User: Which surface does this nanobody cover on its target, a virulence factor domain-containing protein from the FCB group?

Target: MPQIQILYWRQIPAQVRVFDGRRPLTEQLPDRFQQHIDRIAMREGLAGTDEYLAQWNWSSKQECEGDAQQLLRQTVDQLIADHDPETQEPDARDTPTLTTEPEDV

Starting nanobody: QWQLVESGGGLVQAGGSLRLSCTASGFTGPPIIMGWYRQTAGNEREWVAWIFLSGLAVYADSVKGRFTISRDNAKNTVYLQMNSLKPEDTAVYYCAALGVDLDSNDRYRYWGQGTPVTVSS

A model of the two together, with the target as the first chain:
């Protein structure tokens, strides 16, 4: 059965691969995903640090039935639909300061 | 199989300019980051500049405004234009490639052999 993995930097996907026991089929996500990663890295001062590199991780392999090329396309398309940069990272000037994380008092 | 080859180092007077280049080969896809580090004798390598695959560039404070990094993804080549050079810029400059290996899932940071730069006062 084909296996699917997604390469993430933190929670942001960058690449998909589908492995069926041969050389994997791979596809980069559109450039805006990498540009998003790069903006965060610059904003947080991670350039030049091991912390930046340490945040790249492959997901666990997910087994799926089907044609590997079609699975690759479907997975990439789903990630694109799920990770609209305008809805995933709201404008900070417009974002309320509400959070479920406790601010220490 | 991978290889990073630097060129363009040399001797230059303070206030002068040099342009370094580095060509990457043998990678299965372009590295996520290419960049430059530098090292003086007895010290750890110091980050100088990165350029992301997107073309965004970031610099260490000590070189900001004087150095410019650029990338030609079609040639897998990175350049470092160094202007207004100072004696403290004297170092061996190393090309770096950073990414994640597609087969092993290991993160990598690979180095070139280095190209010496000497800035005389």
């Amino acid at each position: 059965m084909p296996q699917i993995q997604i390469l993430y930097w933190r929670q942001i996907p960058a690449q998909v691969r589908v492995f069926d026991g041969r050389r994997p089929l791979t596809e980069q996500l559109p450039d805006r995903f990498q540009q998003h990663i790069d903006r965060i890295a610059m904003r947080e001062g991670l350039a030049g640090t091991d912390e930046y590199l340490a945040q790249w991780n492959w997901s666990s392999k997910q087994e799926c039935e089907g044609d590997a090329q079609q699975l690759l396309r479907q997975t990439v398309d789903q990630l694109i639909a799920d990770h609209d940069p305008e809805t995933q990272e709201p404008d900070a000037r417009d974002t309320p300061t509400l959070t479920t994380e406790p601010e220490d008092v | 199989q991978w290889q990073l080859v630097e060129s363009g180092g040399g001797l230059v007077q303070a206030g002068g300019s040099l342009r370094l280049s580095c060509t990457a080969s043998g990678f299965t896809g372009p590295p996520i980051i290419m960049g430059w580090y530098r090292q003086t004798a007895g010290n750890e390598r110091e980050w100088v500049a990165w350029i992301f695959l997107s073309g965004l560039a970031v610099y260490a404070d000590s070189v900001k405004g004087r150095f410019t990094i650029s990338r030609d993804n079609a040639k897998n080549t990175v350049y470092l234009q160094m202007n207004s050079l100072k004696p403290e810029d004297t170092a061996v400059y190393y090309c770096a490639a950073l990414g994640v290996d597609l087969d092993s899932n290991d993160r990598y940071r690979y180095w070139g052999q280095g190209t010496p730069v000497t800035v005389s006062s």

Model: It covers a largely helical patch, including target Asp38, Met42 and Tyr52, the loop at Ala47 and Gly48, and strands bearing Leu7, Arg17, Trp56 and Trp58. The binder's CDR2 sits on the helical patch and loop, while CDR3 reaches the strands. Numbering is sequential along each chain, not by an antibody scheme. All structures and outcomes here come from computation, not experiment.

User: What does F52Y/R109G do?

Model: Predicted binding is greatly reduced. In the parent, here the starting design, CDR2's Phe52 rests against target Asp38 and Tyr52, and CDR3's Arg109 forms a salt bridge with target Asp50. The candidate cannot be placed reliably. Either the added hydroxyl or the lost charge could be responsible.

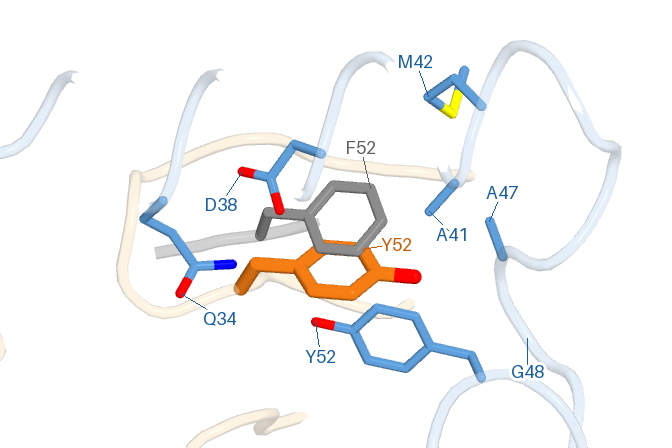
F52Y, with the old side chain gray, the new one orange, and target residues including Asp38, Met42 and Tyr52 blue. Dashes in these pictures mark polar contacts in a single prediction; the text follows the consensus of the predictions, so the two can differ.

User: How about N105G in CDR3?

Model: It improves predicted binding and becomes the parent. Binder Asn105 hydrogen-bonds to target Arg17 and lies against Trp58, whereas glycine makes a backbone hydrogen bond to that tryptophan. Removing the side chain may let the main chain approach the strand more easily.

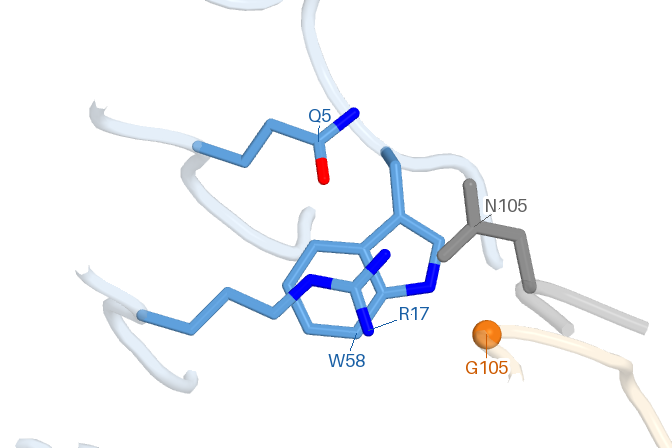
N105G beside target Gln5, Arg17 and Trp58.

User: And I32L/R107G?

Model: This candidate outperforms the parent in silico, so both mutations carry forward. In CDR1, Leu32 keeps isoleucine's contact with target Trp56 and adds Gln34. Gly107 gives up arginine's packing and its hydrogen bonds to the target backbone at Ala54 and Trp56. Elsewhere, binder Leu102 and Asp103 gain backbone hydrogen bonds to target Trp58 and Arg17, respectively, while CDR2 loses some contacts. CDR3 may settle better, but neither mutation can be credited alone.

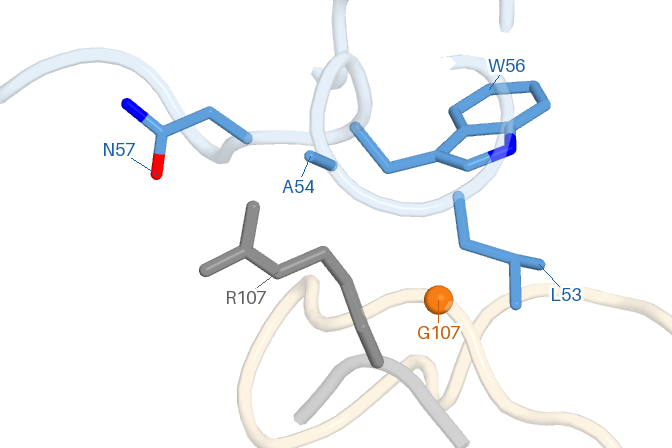
R107G near target Leu53, Ala54, Trp56 and Asn57.

User: What happens with L32F?

Model: The candidate is a much poorer predicted binder. Phenylalanine still meets target Trp56 but trades Gln34 for Leu7, and the backbone bonds just gained by binder Leu102 and Asp103 disappear. The larger ring may displace CDR3 from the strands.

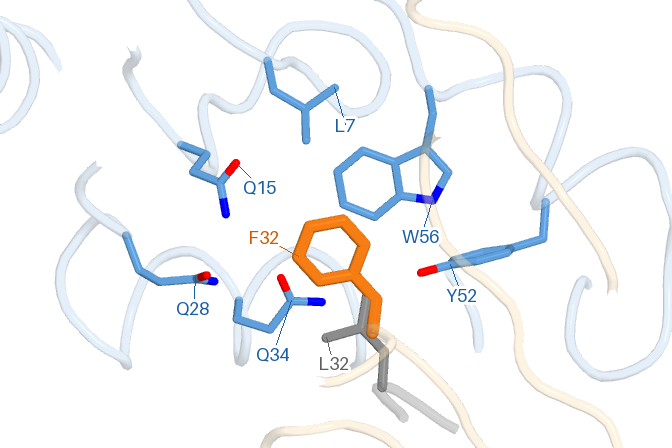
L32F among target Leu7, Gln34 and Trp56.

User: What about W50Y/F52N in CDR2?

Model: It is predicted to weaken binding sharply. Binder Tyr50 retains tryptophan's contacts with target Ala47 and Gly48 but misses Tyr52, and framework Trp47 and Val58 leave the target loop. Binder Asn52 meets target Asp38 and Met42 as phenylalanine does, though a small polar amide probably suits methionine less well. The two effects are not separated here.

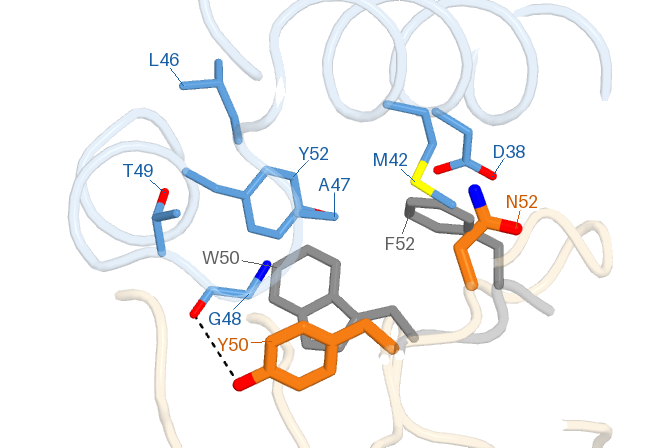
W50Y/F52N with target Asp38, Met42, Ala47, Gly48 and Tyr52.

User: How does L102G/G105N fare?

Model: By the model, it is far less likely to bind. The parent's Leu102 lies against target Gln15 and bonds through its backbone to Arg17 and Trp58, while its Gly105 now only skims the strands. No dependable pose emerges for the candidate. It removes a hydrophobic side chain and reverses a favorable mutation, so both changes may contribute.

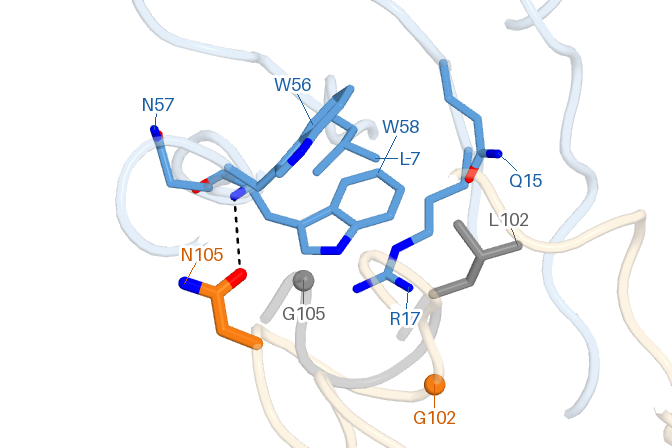
L102G/G105N near target Gln15, Arg17 and Trp58.

User: And L102G/D103Y?

Model: Predicted binding is reduced by a wide margin. Binder Gly102 loses leucine's packing and backbone bonds, merely brushing target Arg17. Tyr103 keeps the backbone bond that aspartate makes to that arginine. This points toward the loss of leucine, although tyrosine could carry its own cost.

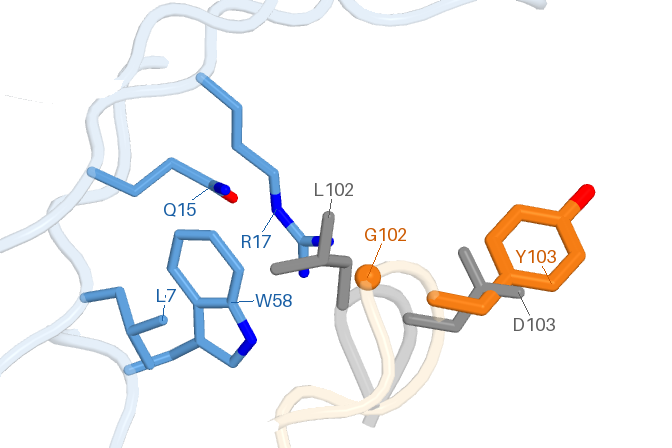
L102G/D103Y beside target Leu7, Gln15, Arg17 and Trp58.

User: What does Y108F do?

Model: Predicted binding is essentially unchanged, and the parent stays. Either ring at this CDR3 position only grazes target Leu53, so the hydroxyl seems to contribute little.

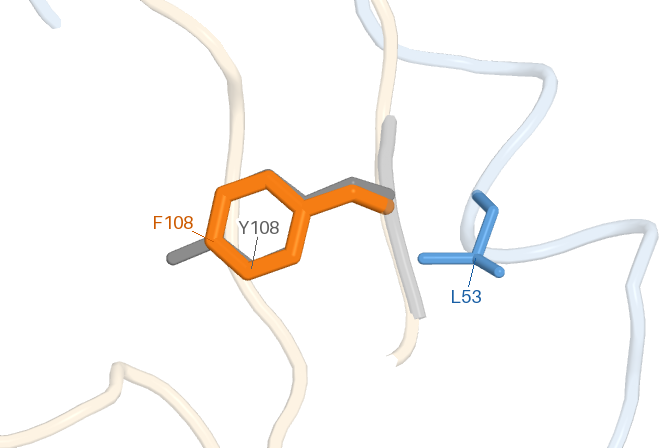
Y108F next to target Leu53.

User: How about G105W/G107Y?

Model: It underperforms heavily in silico. Where both glycines make only glancing contact, binder Trp105 spreads across target residues including Leu7, Gln15, Arg17 and Trp58, and Tyr107 leans on target Trp56. However, binder Leu102 loses its packing with target Gln15 and its backbone bond to Trp58. The added surface apparently fails to compensate for a disturbed loop.

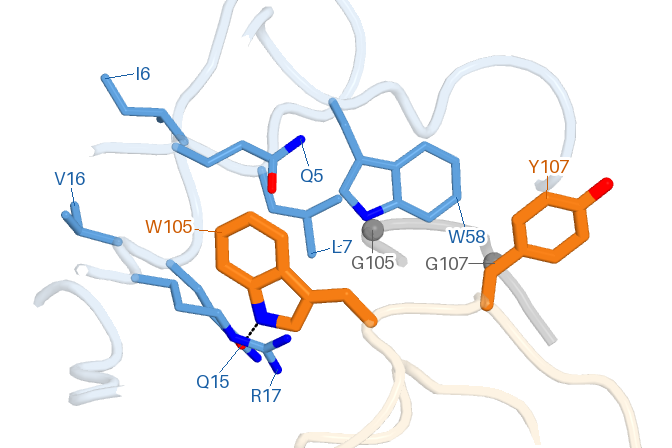
G105W/G107Y, with the old binder laid onto the new pose, near target Leu7, Gln15, Arg17 and Trp58.

User: What comes of W50S?

Model: The candidate is about as likely to bind as the parent, by the model, and is not kept. Serine gives up tryptophan's packing against target Ala47, Gly48 and Tyr52, and the framework contacts with the loop go too. Meanwhile, binder Phe52 gains target Ala41 and Ala47, and Ser54 hydrogen-bonds to target Asp38, which may offset the loss.

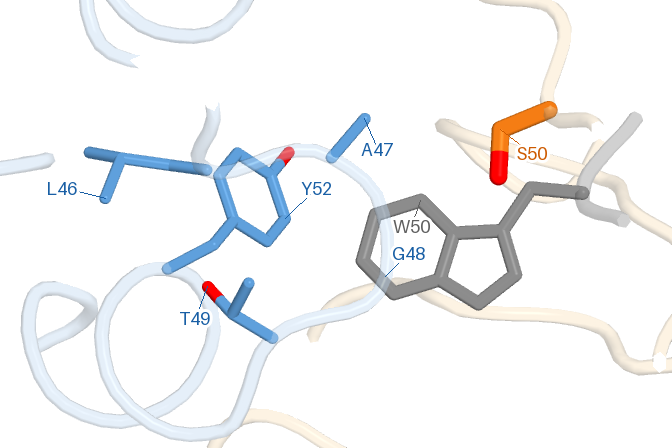
W50S facing target Ala47, Gly48 and Tyr52.

User: And G99L/G105Y?

Model: This pair is predicted to weaken binding greatly. Binder Leu99 presses against target Trp56, which glycine scarcely reaches, while Tyr105 exchanges glycine's light touch for no stable contact. Binder Val100 loses target Leu7 and Trp56, although Asp103 gains a salt bridge to target Arg17. Extra bulk plausibly unseats CDR3.

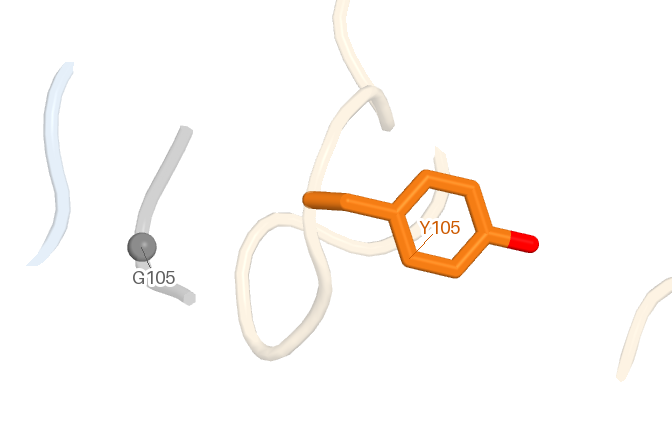
G105Y, with the old binder laid onto the new pose and no target residue close enough to draw.

User: What about S104N/G107A?

Model: It makes a far poorer predicted binder. Binder position 104 shifts its faint contact from target Trp58 to Arg17, and Ala107 meets target Trp56 more closely than glycine does. Binder Gly105 regains its backbone bond, but Leu102 loses its hold on target Gln15 and Trp58, and Asp103 its bond to target Arg17. Even small additions appear able to rearrange this loop.

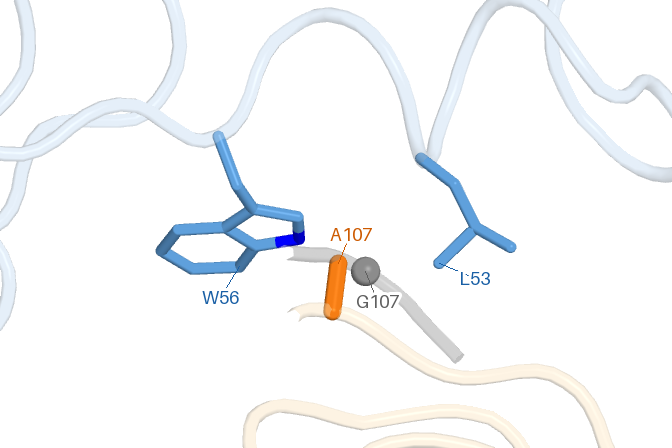
G107A beside target Leu53 and Trp56.

User: How does I33Y in CDR1 fare?

Model: Predicted binding is strongly reduced. Like isoleucine, the tyrosine lies against target Tyr52, and it adds hydrogen bonds to that residue and Asp38. Yet binder Trp47 and Val58 lose the target loop. The ring may fit awkwardly, but W50S tolerates the same losses, so the contacts do not fully explain this result.

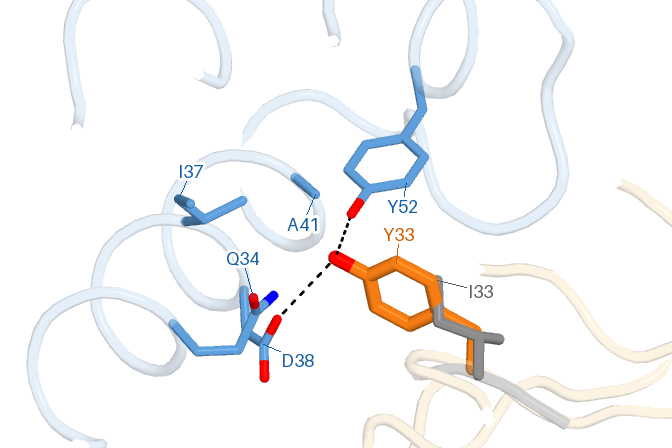
I33Y among target Gln34, Asp38 and Tyr52.

User: What does V100I do?

Model: It underperforms the parent in silico. Valine in CDR3 touches target Leu7 and Trp56, while isoleucine keeps only Trp56. The backbone bonds from binder Leu102 to target Trp58 and from Asp103 to target Arg17 vanish, though others form elsewhere. This hydrophobic spot seems sensitive to even one extra carbon.

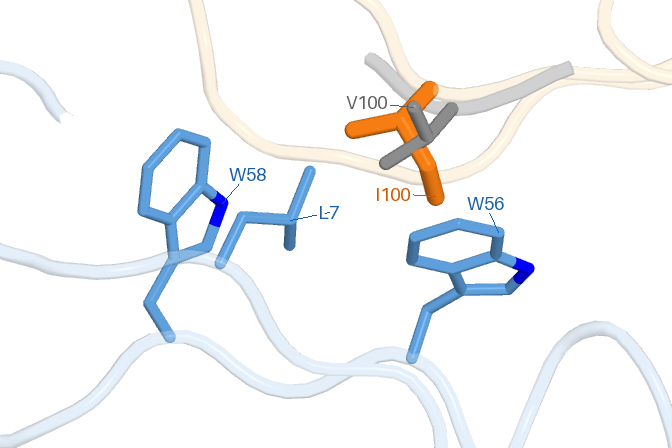
V100I with target Leu7, Trp56 and Trp58.

User: And I33M/G107K?

Model: The pair is predicted to strengthen binding, and the candidate becomes the parent. Flexible Met33 keeps isoleucine's contact with target Tyr52 and also reaches Ala47. Unlike glycine, Lys107 lies firmly along target Leu53 and Trp56 and hydrogen-bonds to the backbone of Leu53, Ala54 and Trp56, whose carbonyls should suit its amine. The pose shifts, with CDR2 gaining contacts as binder Trp47 leaves the loop and Leu32 leaves target Gln34. Either mutation, or both, could supply the benefit.

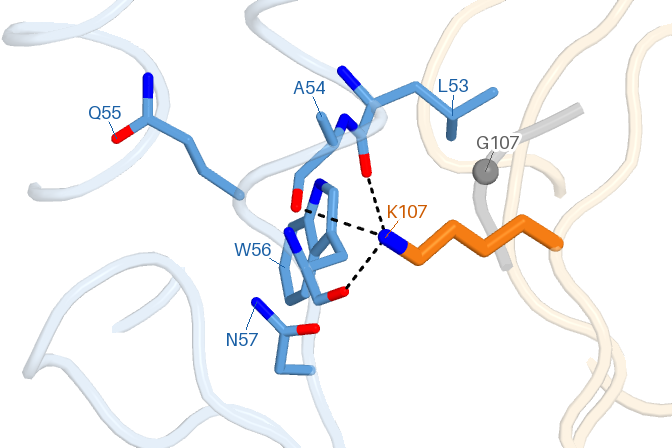
G107K beside target Leu53, Ala54 and Trp56.

User: What happens with S104T/Y108E?

Model: By the model, it is less likely to bind. Binder Thr104 loses serine's faint contact with target Arg17, and Glu108, like tyrosine, hardly reaches target Leu53. Binder Leu102 loses target Thr26, while the bonds from Asp103 to target Arg17 and from Lys107 to target Leu53 disappear, suggesting an indirect effect on loop shape.

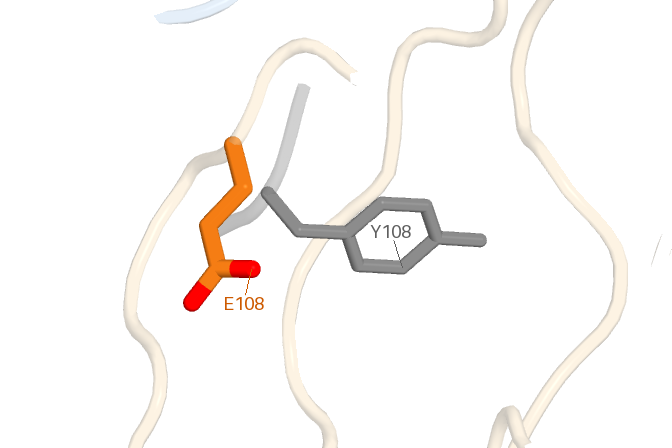
Y108E, with no target residue near enough to draw.

User: Which design is best overall?

Model: The one carrying I32L/I33M/N105G/R107K relative to the start. It is a far better predicted binder than the starting nanobody, with a confidently modelled interface.

Its sequence: QWQLVESGGGLVQAGGSLRLSCTASGFTGPPLMMGWYRQTAGNEREWVAWIFLSGLAVYADSVKGRFTISRDNAKNTVYLQMNSLKPEDTAVYYCAALGVDLDSGDKYRYWGQGTPVTVSS

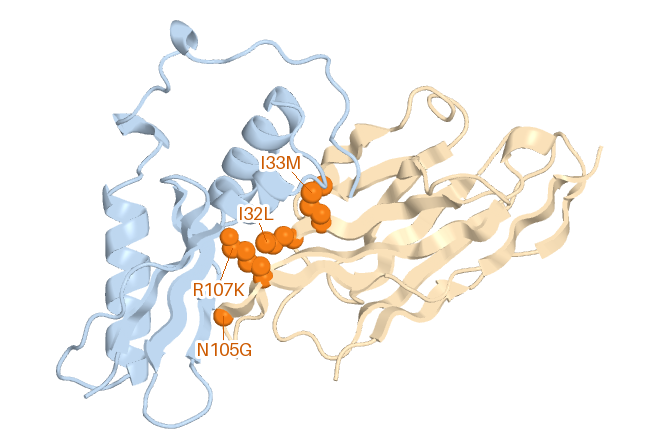
The whole final complex, with the target pale blue, the binder pale orange and side chains that differ from the start as orange spheres.

User: What does this target want from a binder?

Model: The predictions favor closely fitted aliphatic side chains on the strands: binder Leu32 on target Trp56, Val100 on target Leu7, Trp56 and Trp58, and Leu102 on target Gln15, Thr26 and Trp58. They also favor glycine at binder position 105, in a loop whose backbone bonds to target Arg17 and Trp58.

On the helical side, the best model places hydrophobic binder Met33 and Phe52 against target Ala47 and Tyr52, with binder Leu56 and Val58 covering target Met42. Polar partners complete it: binder Ser54 for target Asp38, Arg109 for target Asp50, and Lys107 for the target backbone around Ala54, although glycine is also workable at 107.

Binder Trp50 can shrink to serine, and Tyr108 can lose its hydroxyl, with little predicted effect. The predictions disfavor the aromatic replacements at 32 and 33, isoleucine at 100, and the pairs that replace Phe52, remove Leu102 or enlarge Gly105. Preserving the fit of CDR3 appears to matter more than adding contacts at any single position.